# Mutating a nanobody against a head-to-tail adaptor

The target was the head-to-tail adaptor from Eubacteriales.

Target sequence: MAYADYAFYSGTWHGTMPEADFDKWADRASLEIDRVTFDRAADAPDNMSKRLQLCCCALADQLEAWAALDAKTQAGAVASENVDGYSVSWRDGGTPAAMRADRQSVLSGICSDYLTYPENLMYTGVWRP

Starting nanobody, numbered sequentially along the chain: EVQLVESGGGLVQPGGSLRLSCAASGFTGKIGPMSWVRQAPGKGLEWIGTIGSRGRTQYNPSLKSLVTISRDNSKNTLYLQMNSLRAEDTATYYCAAEEYYTDSDSFRAMEYWGQGTTVTVSS

Computed backbone of the complex, before any changes:
Amino acid sequence: MAYADYAFYSGTWHGTMPEADFDKWADRASLEIDRVTFDRAADAPDNMSKRLQLCCCALADQLEAWAALDAKTQAGAVASENVDGYSVSWRDGGTPAAMRADRQSVLSGICSDYLTYPENLMYTGVWRP
Amino acid sequence: EVQLVESGGGLVQPGGSLRLSCAASGFTGKIGPMSWVRQAPGKGLEWIGTIGSRGRTQYNPSLKSLVTISRDNSKNTLYLQMNSLRAEDTATYYCAAEEYYTDSDSFRAMEYWGQGTTVTVSS
Repeated sequence: MAYADYAFYSGTWHGTMPEADFDKWADRASLEIDRVTFDRAADAPDNMSKRLQLCCCALADQLEAWAALDAKTQAGAVASENVDGYSVSWRDGGTPAAMRADRQSVLSGICSDYLTYPENLMYTGVWRP
Repeated sequence: EVQLVESGGGLVQPGGSLRLSCAASGFTGKIGPMSWVRQAPGKGLEWIGTIGSRGRTQYNPSLKSLVTISRDNSKNTLYLQMNSLRAEDTATYYCAAEEYYTDSDSFRAMEYWGQGTTVTVSS
């Protein structure tokens, strides 16, 4: 279940995605919120409810933006590939694992903007990953 | 009074497996994330992994392939399954848990630790 619905996204966040696209990205955003909060978000106090909704919307927009960028990058990469000297690495981005780690860091940063005040749902005490 | 009691430690041969338990009792609020942490003789604390109240886990990357953390919320019990044990896995294993209480406008969290259970990997 996503932490924000489309009514909040369109009416309060003023997001521009169609509902079907938002529903997809909101589900993935909500999994990221669960990950960085160690499932605390499901039991968060009411004073965190709006911040969870805002975070979900921010993450959804970020995920959609990356999907759009990836589509443009693939089209541009295909146009720039040398067929005879075949190379698949025309962009500075590193390995797929490194790209994934970098994007996870960005998502965690977005979560930090919303989910550490007034209550810190991302607390990692002595068990910091 | 909150108590976390680890059990299941002992002497195990190299290559063996062991399952540790941590029984939680005396909580008046919700039990949130629970963690396993170990301390080898003469070393600092090493985080093993953390499991959320709904079962989502995160692991120390260097231990991820060797351990599995689970919890049984109906028994308020945390488990650590360790496989292919080696001498360097000899340590005191601690359970830690967060207790929290929420109402409409407040969040209160307390972190508790058990006394530990000792695992010795030796012939």

All structures and binding outcomes described here were computed by a structure prediction model, and none was measured in a laboratory.

## CDR3 and CDR2 at the target surface

The first candidate, S106A in CDR3, left predicted binding about unchanged. Binder S106 had only grazed target P45 and E119, and alanine made no lasting contact. Elsewhere, binder R56 gained a salt bridge to target D34, while binder Y100 lost its hold on target D43 and binder S104 its backbone hydrogen bond to target D46. These shifts may have offset one another. The starting nanobody remained the working design, on which the next mutation was made.

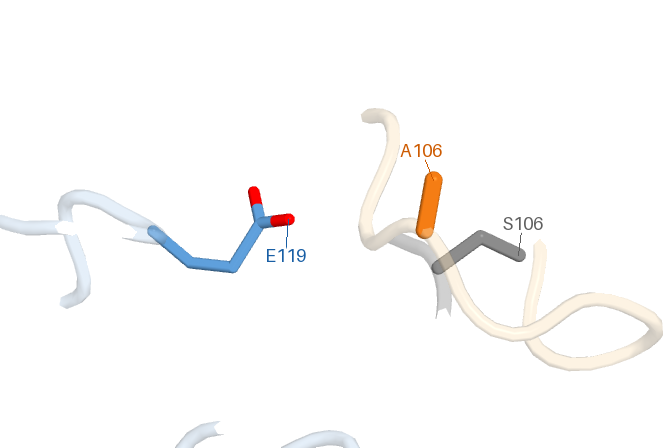
Binder S106A beside target E119, with the old side chain in gray, the new one in orange and the target in blue. These views use one predicted model apiece and draw its polar contacts as dashes; the text goes by what most predictions agree on, which may be fewer bonds.

D103L, also in CDR3, was expected to have no appreciable effect on affinity and was not kept. The aspartate had brushed target P45 and D46, and leucine found no steady partner. A hydrophobic side chain generally needs a surface to bury itself against, and this position apparently offered none.

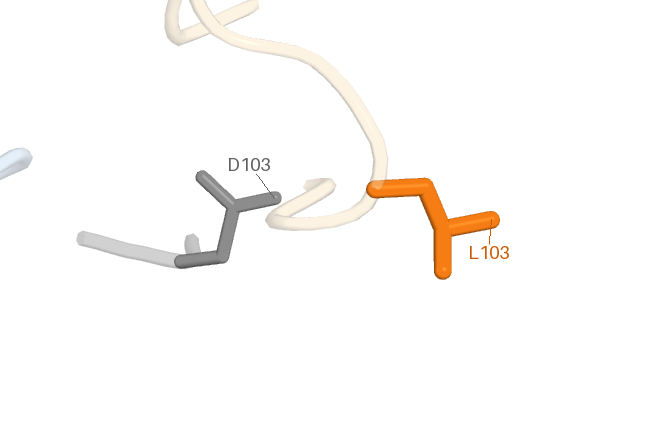
Binder D103L, with the old binder superimposed on the new pose.

G52N in CDR2 gave a predicted loss and was discarded. The glycine had lain lightly against target F38 and D39, but with asparagine the nanobody could not be placed on the target with confidence. Glycine has no side chain, so its faint contacts may have marked a close approach with little room to spare.

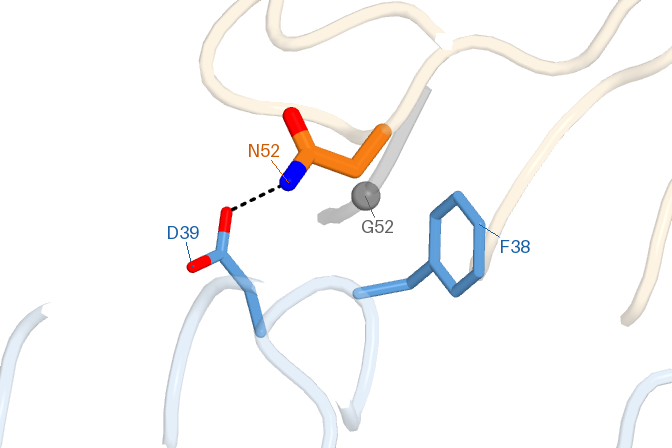
Binder G52N with target F38 and D39.

With E98Q in CDR3, predicted binding was reduced, so the glutamate stayed. Binder E98 had formed a salt bridge with target R40, and the mutant yielded no reliable complex. Glutamine is nearly the same size as glutamate but neutral, which suggests that the negative charge mattered here.

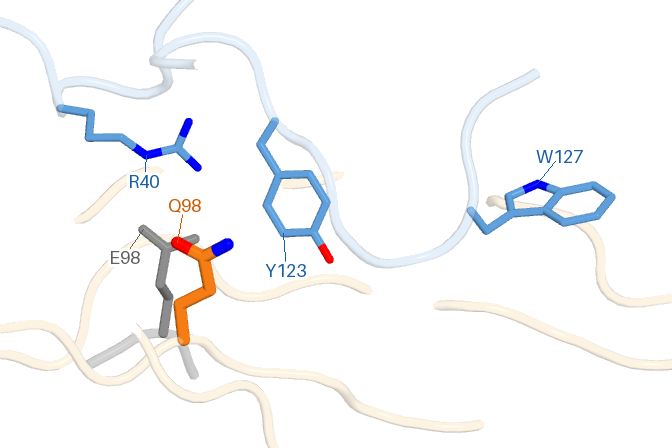
Binder E98Q with target R40, Y123 and W127.

## Around target P45 and R40

F107Y in CDR3 made a better predicted binder and became the working design. Both rings rested against target P45 and E119, so the contacts did not explain the gain. Tyrosine preserves the aromatic ring while adding a hydroxyl, which may suit a patch where a proline lies among charged residues.

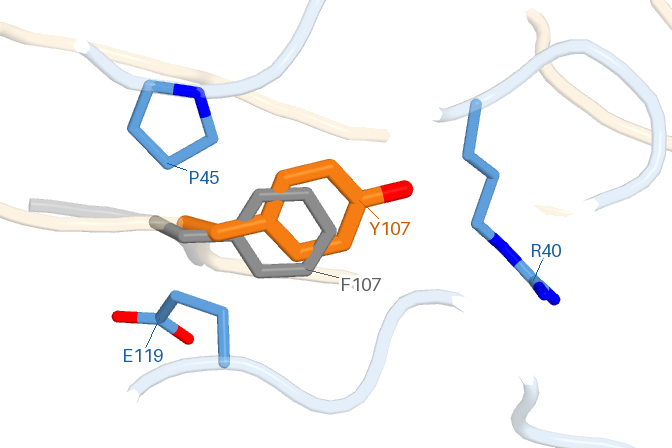
Binder F107Y with target R40, P45 and E119.

Adding S106E to this design brought neither a clear predicted gain nor a loss, and serine was retained. Like serine, glutamate only skimmed target P45 and E119, although binder E111 now leaned on target W127. With alanine and glutamate both tolerated, the side chain at binder position 106 appeared to contribute little.

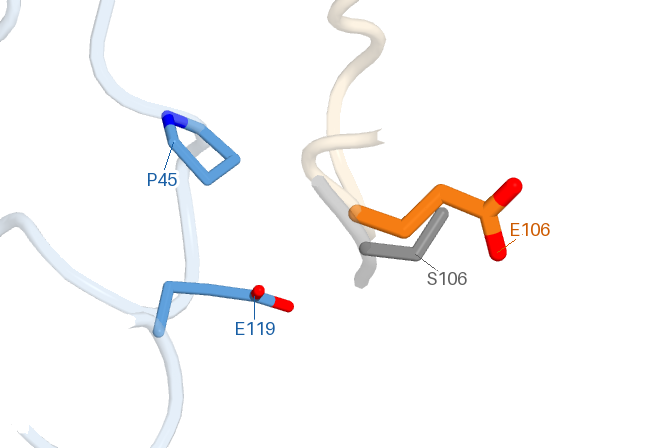
Binder S106E with target P45 and E119.

P33L in CDR1 was expected to reduce affinity and was dropped. Leucine kept the proline's packing against target F38 and R40 and also reached target T124. Binder R54 gained a salt bridge to target D43, and binder R56 a hydrogen bond to the backbone of target D34. However, target D43 lost its salt bridge with binder K30 and its hydrogen bond with binder Y100, and the backbone of binder R54 let go of target D39. The larger, more flexible residue seemed to gain packing at the expense of the polar network around it.

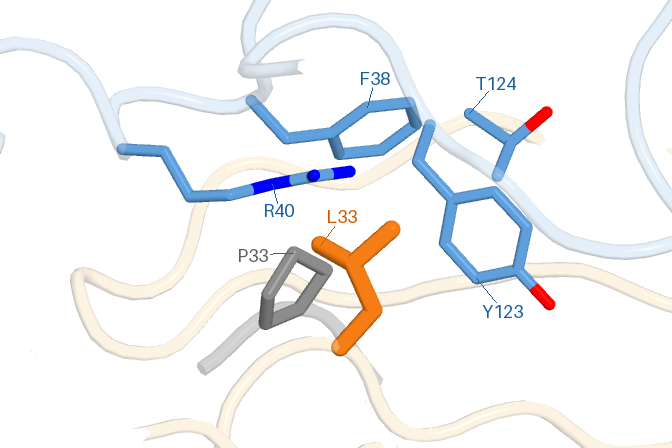
Binder P33L with target F38, R40, Y123 and T124.

## The loops along target F38 to P45

G52D produced a large predicted loss and was rejected. Where glycine had sat close to target F38 and D39, aspartate left no trustworthy binding arrangement. Besides crowding the site, it would bring a negative charge near target D39, a possible reason why it fared worse than neutral asparagine.

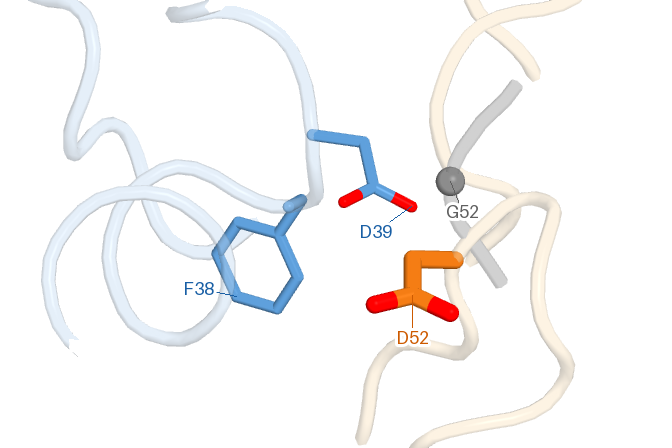
Binder G52D with target F38 and D39.

The candidate S53Y+Y107W was a poorer predicted binder, and neither mutation was kept. At binder position 53 in CDR2, tyrosine touched target F38 and D39 as lightly as serine had. In CDR3, tryptophan stayed on target P45, left E119 and spread onto R40, A44 and L121. Wider contact thus did not guarantee a better prediction, though the loss could not be assigned to either mutation alone.

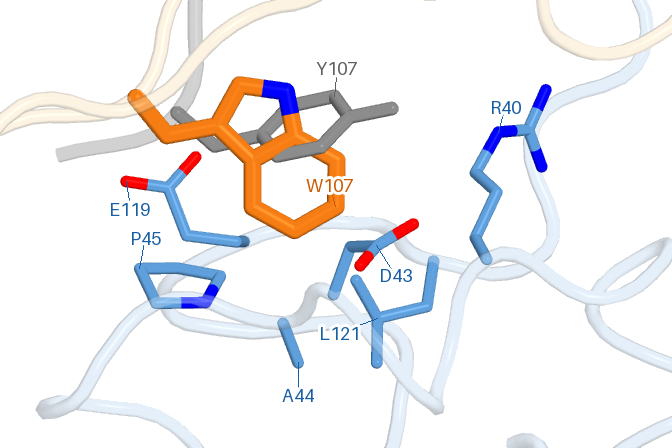
Binder Y107W with target R40, A44, P45, E119 and L121.

T102Y in CDR3 reduced predicted binding and was set aside. The threonine had made only glancing contact with target D43 and P45, and the tyrosine complex was too uncertain to interpret. A bulky ring may not fit where this loop runs alongside the target.

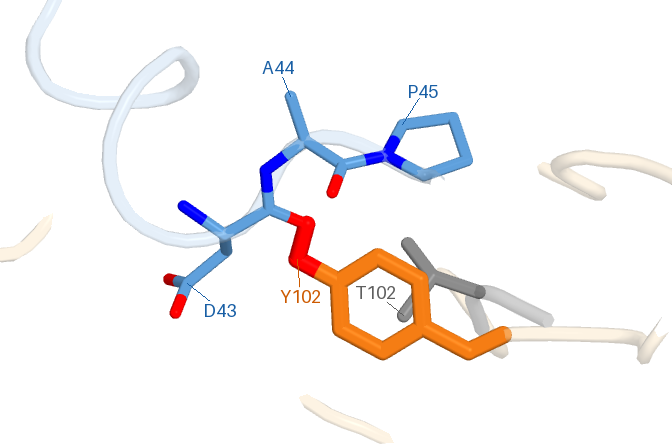
Binder T102Y with target D43, A44 and P45.

G52Y was a far poorer predicted binder, so glycine stayed. Its light contact with target F38 and D39 again gave way to an unreliable placement. Amide, acidic and aromatic side chains had now all been unfavorable, consistent with a need for either the small size of glycine or its backbone freedom.

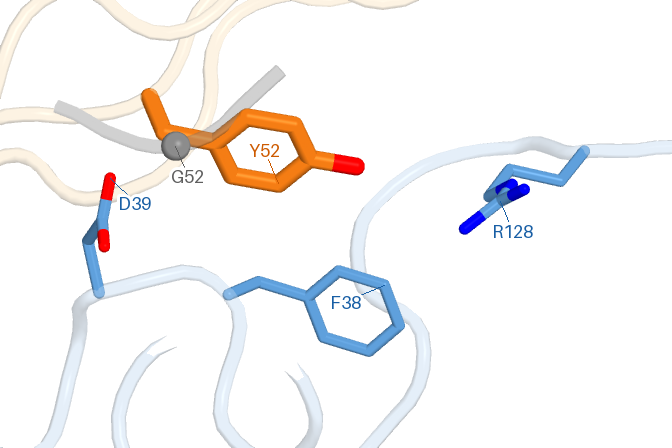
Binder G52Y with target F38, D39 and R128.

E98Y was expected to reduce affinity sharply and was not adopted. It removed the carboxylate that paired with target R40, and no dependable complex emerged. Both replacements at this position took away the charge, and the added bulk of tyrosine may explain why it cost more than glutamine.

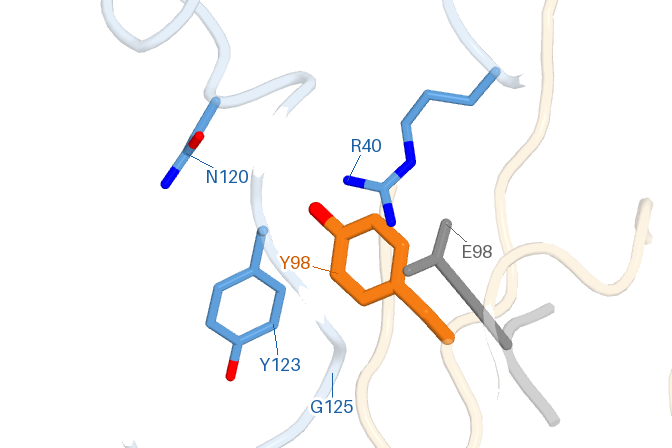
Binder E98Y with target R40, N120, Y123 and G125.

## Target D39 and the edges of the interface

R56T in CDR2 gave a predicted gain and joined F107Y in the working design. Arginine had lain against target D34 and D39, holding D39 through a salt bridge and a hydrogen bond from its own backbone. Threonine kept the backbone bond, replaced the salt bridge with a side-chain hydrogen bond and settled against target R35. New packing also appeared between binder T50 and target W127, and between binder T102 and target P45. A short hydroxyl side chain may engage the aspartate with less cost in lost flexibility than a long arginine.

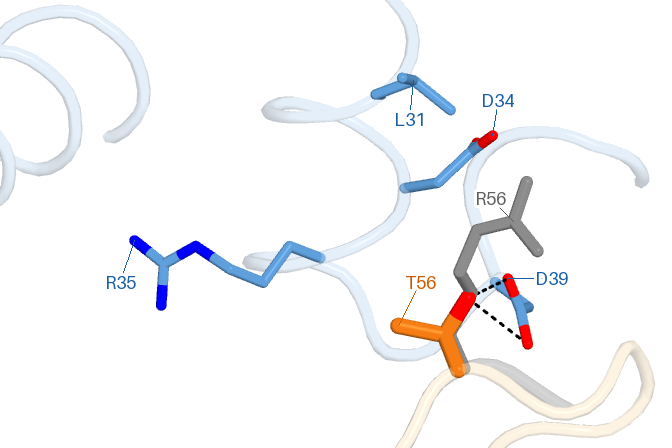
Binder R56T with target L31, D34, R35 and D39.

Next door, G55E left predicted binding essentially unchanged and was not carried forward. Glycine and glutamate each bonded to target D39 through the binder's backbone. Because that interaction used no side-chain atoms, it could plausibly survive any replacement that left the loop's shape intact.

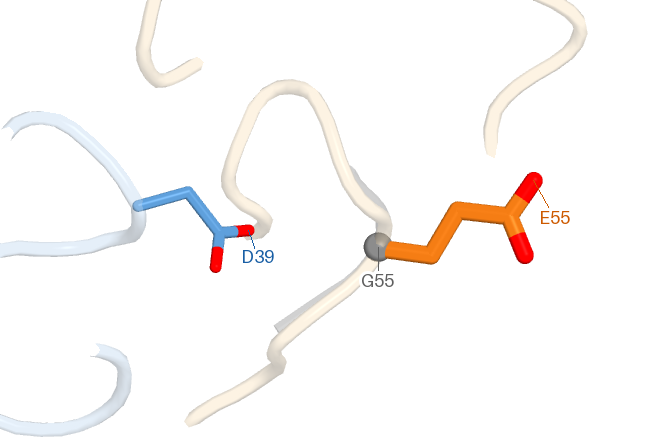
Binder G55E with target D39.

S104L in CDR3 was about as good a predicted binder as the working design, which stayed in place. Serine had made backbone-to-backbone hydrogen bonds with target D46 and N47, whereas leucine had no consistent contact. Hydrogen bonds from binder T102 to the backbone of target D43, and from the backbone of binder D105 to target N47, also vanished. The contacts did not account for the neutral result, unless this edge contributed little overall.

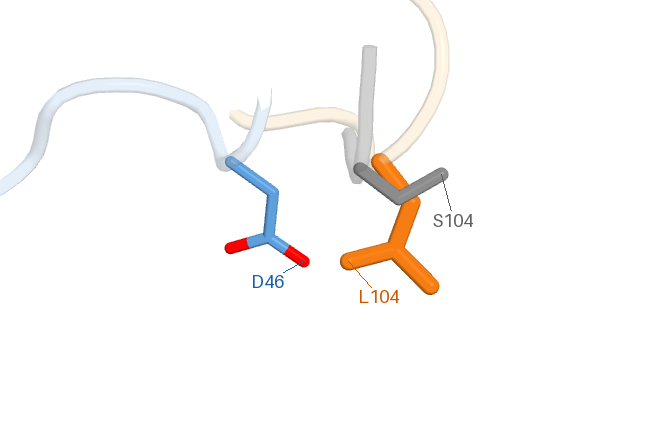
Binder S104L with target D46.

For Q58F+Y107K, predicted binding was greatly reduced, and the pair was discarded. In CDR2, phenylalanine still met target F38 but lost the glutamine's packing against target R35 and its hydrogen bond to that residue's backbone. In CDR3, tyrosine had rested on target R40, P45 and E119. Lysine retained the P45 contact and bonded to E119 through its own backbone, but brought a positive charge close to R40. The missing R35 contacts, the missing tyrosine ring and the repulsion were all plausible causes, and this candidate could not separate them.

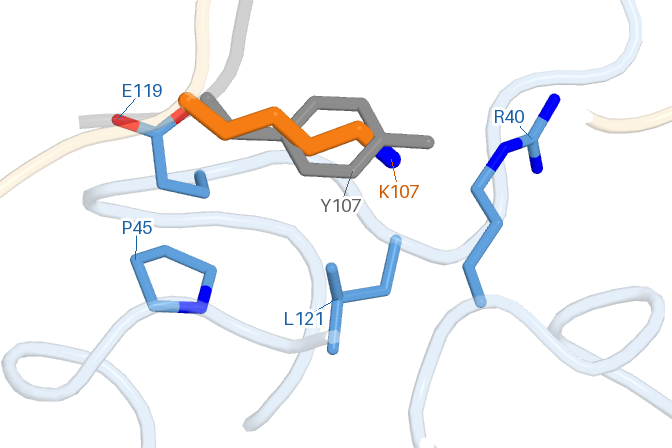
Binder Y107K with target R40, P45, E119 and L121.

G29Y+T56S was expected to enhance affinity, and both mutations entered the working design. Binder position 29 in CDR1 had no stable target contact as either glycine or tyrosine. Serine at position 56 preserved the backbone and side-chain hydrogen bonds to target D39 while giving up threonine's packing against target R35. These contacts offered no clear reason for the gain, and neither mutation was tried alone.

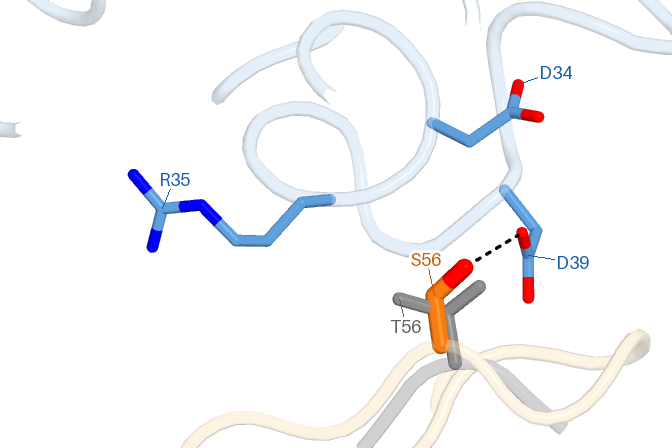
Binder T56S with target D34, R35 and D39.

S104A made no real difference to predicted binding and was left out. Alanine lost the serine's packing against target D46 but maintained the backbone-to-backbone bonds with target D46 and N47. Together with the leucine result, this suggested that the serine hydroxyl was dispensable.

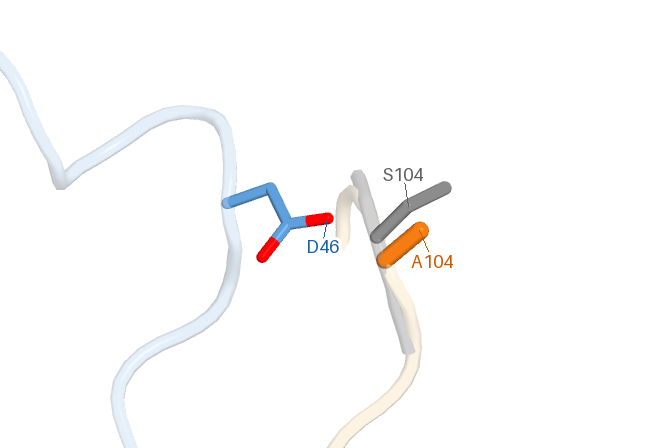
Binder S104A with target D46.

## The whole interface

The best design overall carried G29Y+R56S+F107Y relative to the starting nanobody. It was a far better predicted binder than the start, and its interface was modelled with confidence.

Final sequence: EVQLVESGGGLVQPGGSLRLSCAASGFTYKIGPMSWVRQAPGKGLEWIGTIGSRGSTQYNPSLKSLVTISRDNSKNTLYLQMNSLRAEDTATYYCAAEEYYTDSDSYRAMEYWGQGTTVTVSS

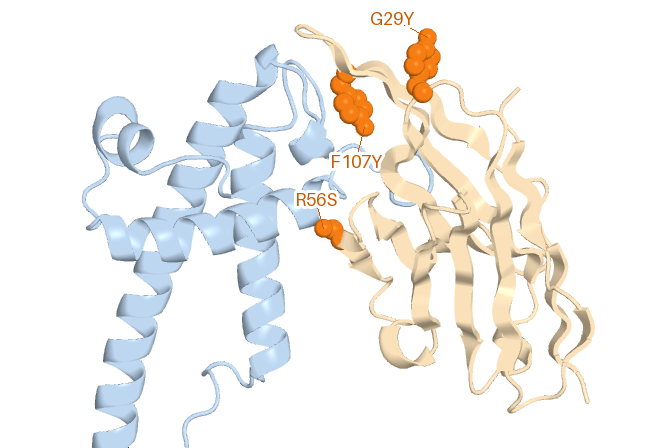
The final complex, with the target in pale blue, the binder in pale orange and the side chains that differ from the start as orange spheres.

The predictions favored a compact CDR2 that presented hydrogen bonds to target D39, from the backbones of binder R54, G55 and S56 and from a short hydroxyl side chain at position 56. Glycine was preferred at binder position 52. Nearby, binder Q58 supplied a polar amide to target R35 and R128, and binder P33 fitted against target F38 and R40.

Around target R40, they favored a negative charge at binder position 98 and tyrosine at 107. In the final model, that tyrosine hydrogen-bonded to target R40 and lay against R40, P45 and E119. Binder K30, Y100 and T102 held target D43. Binder V37, W47, T50 and W113 provided a largely hydrophobic surface for target V126 to R128, although these positions were never varied.

Mutations at binder positions 55, 103, 104 and 106 offered little predicted benefit or harm. The predictions argued against adding a side chain at 52, removing the charge at 98, or placing bulkier residues at 33 and 102. Less certainly, because the evidence came from a paired mutation, they also disfavored a positive charge beside target R40 or a nonpolar residue at binder position 58.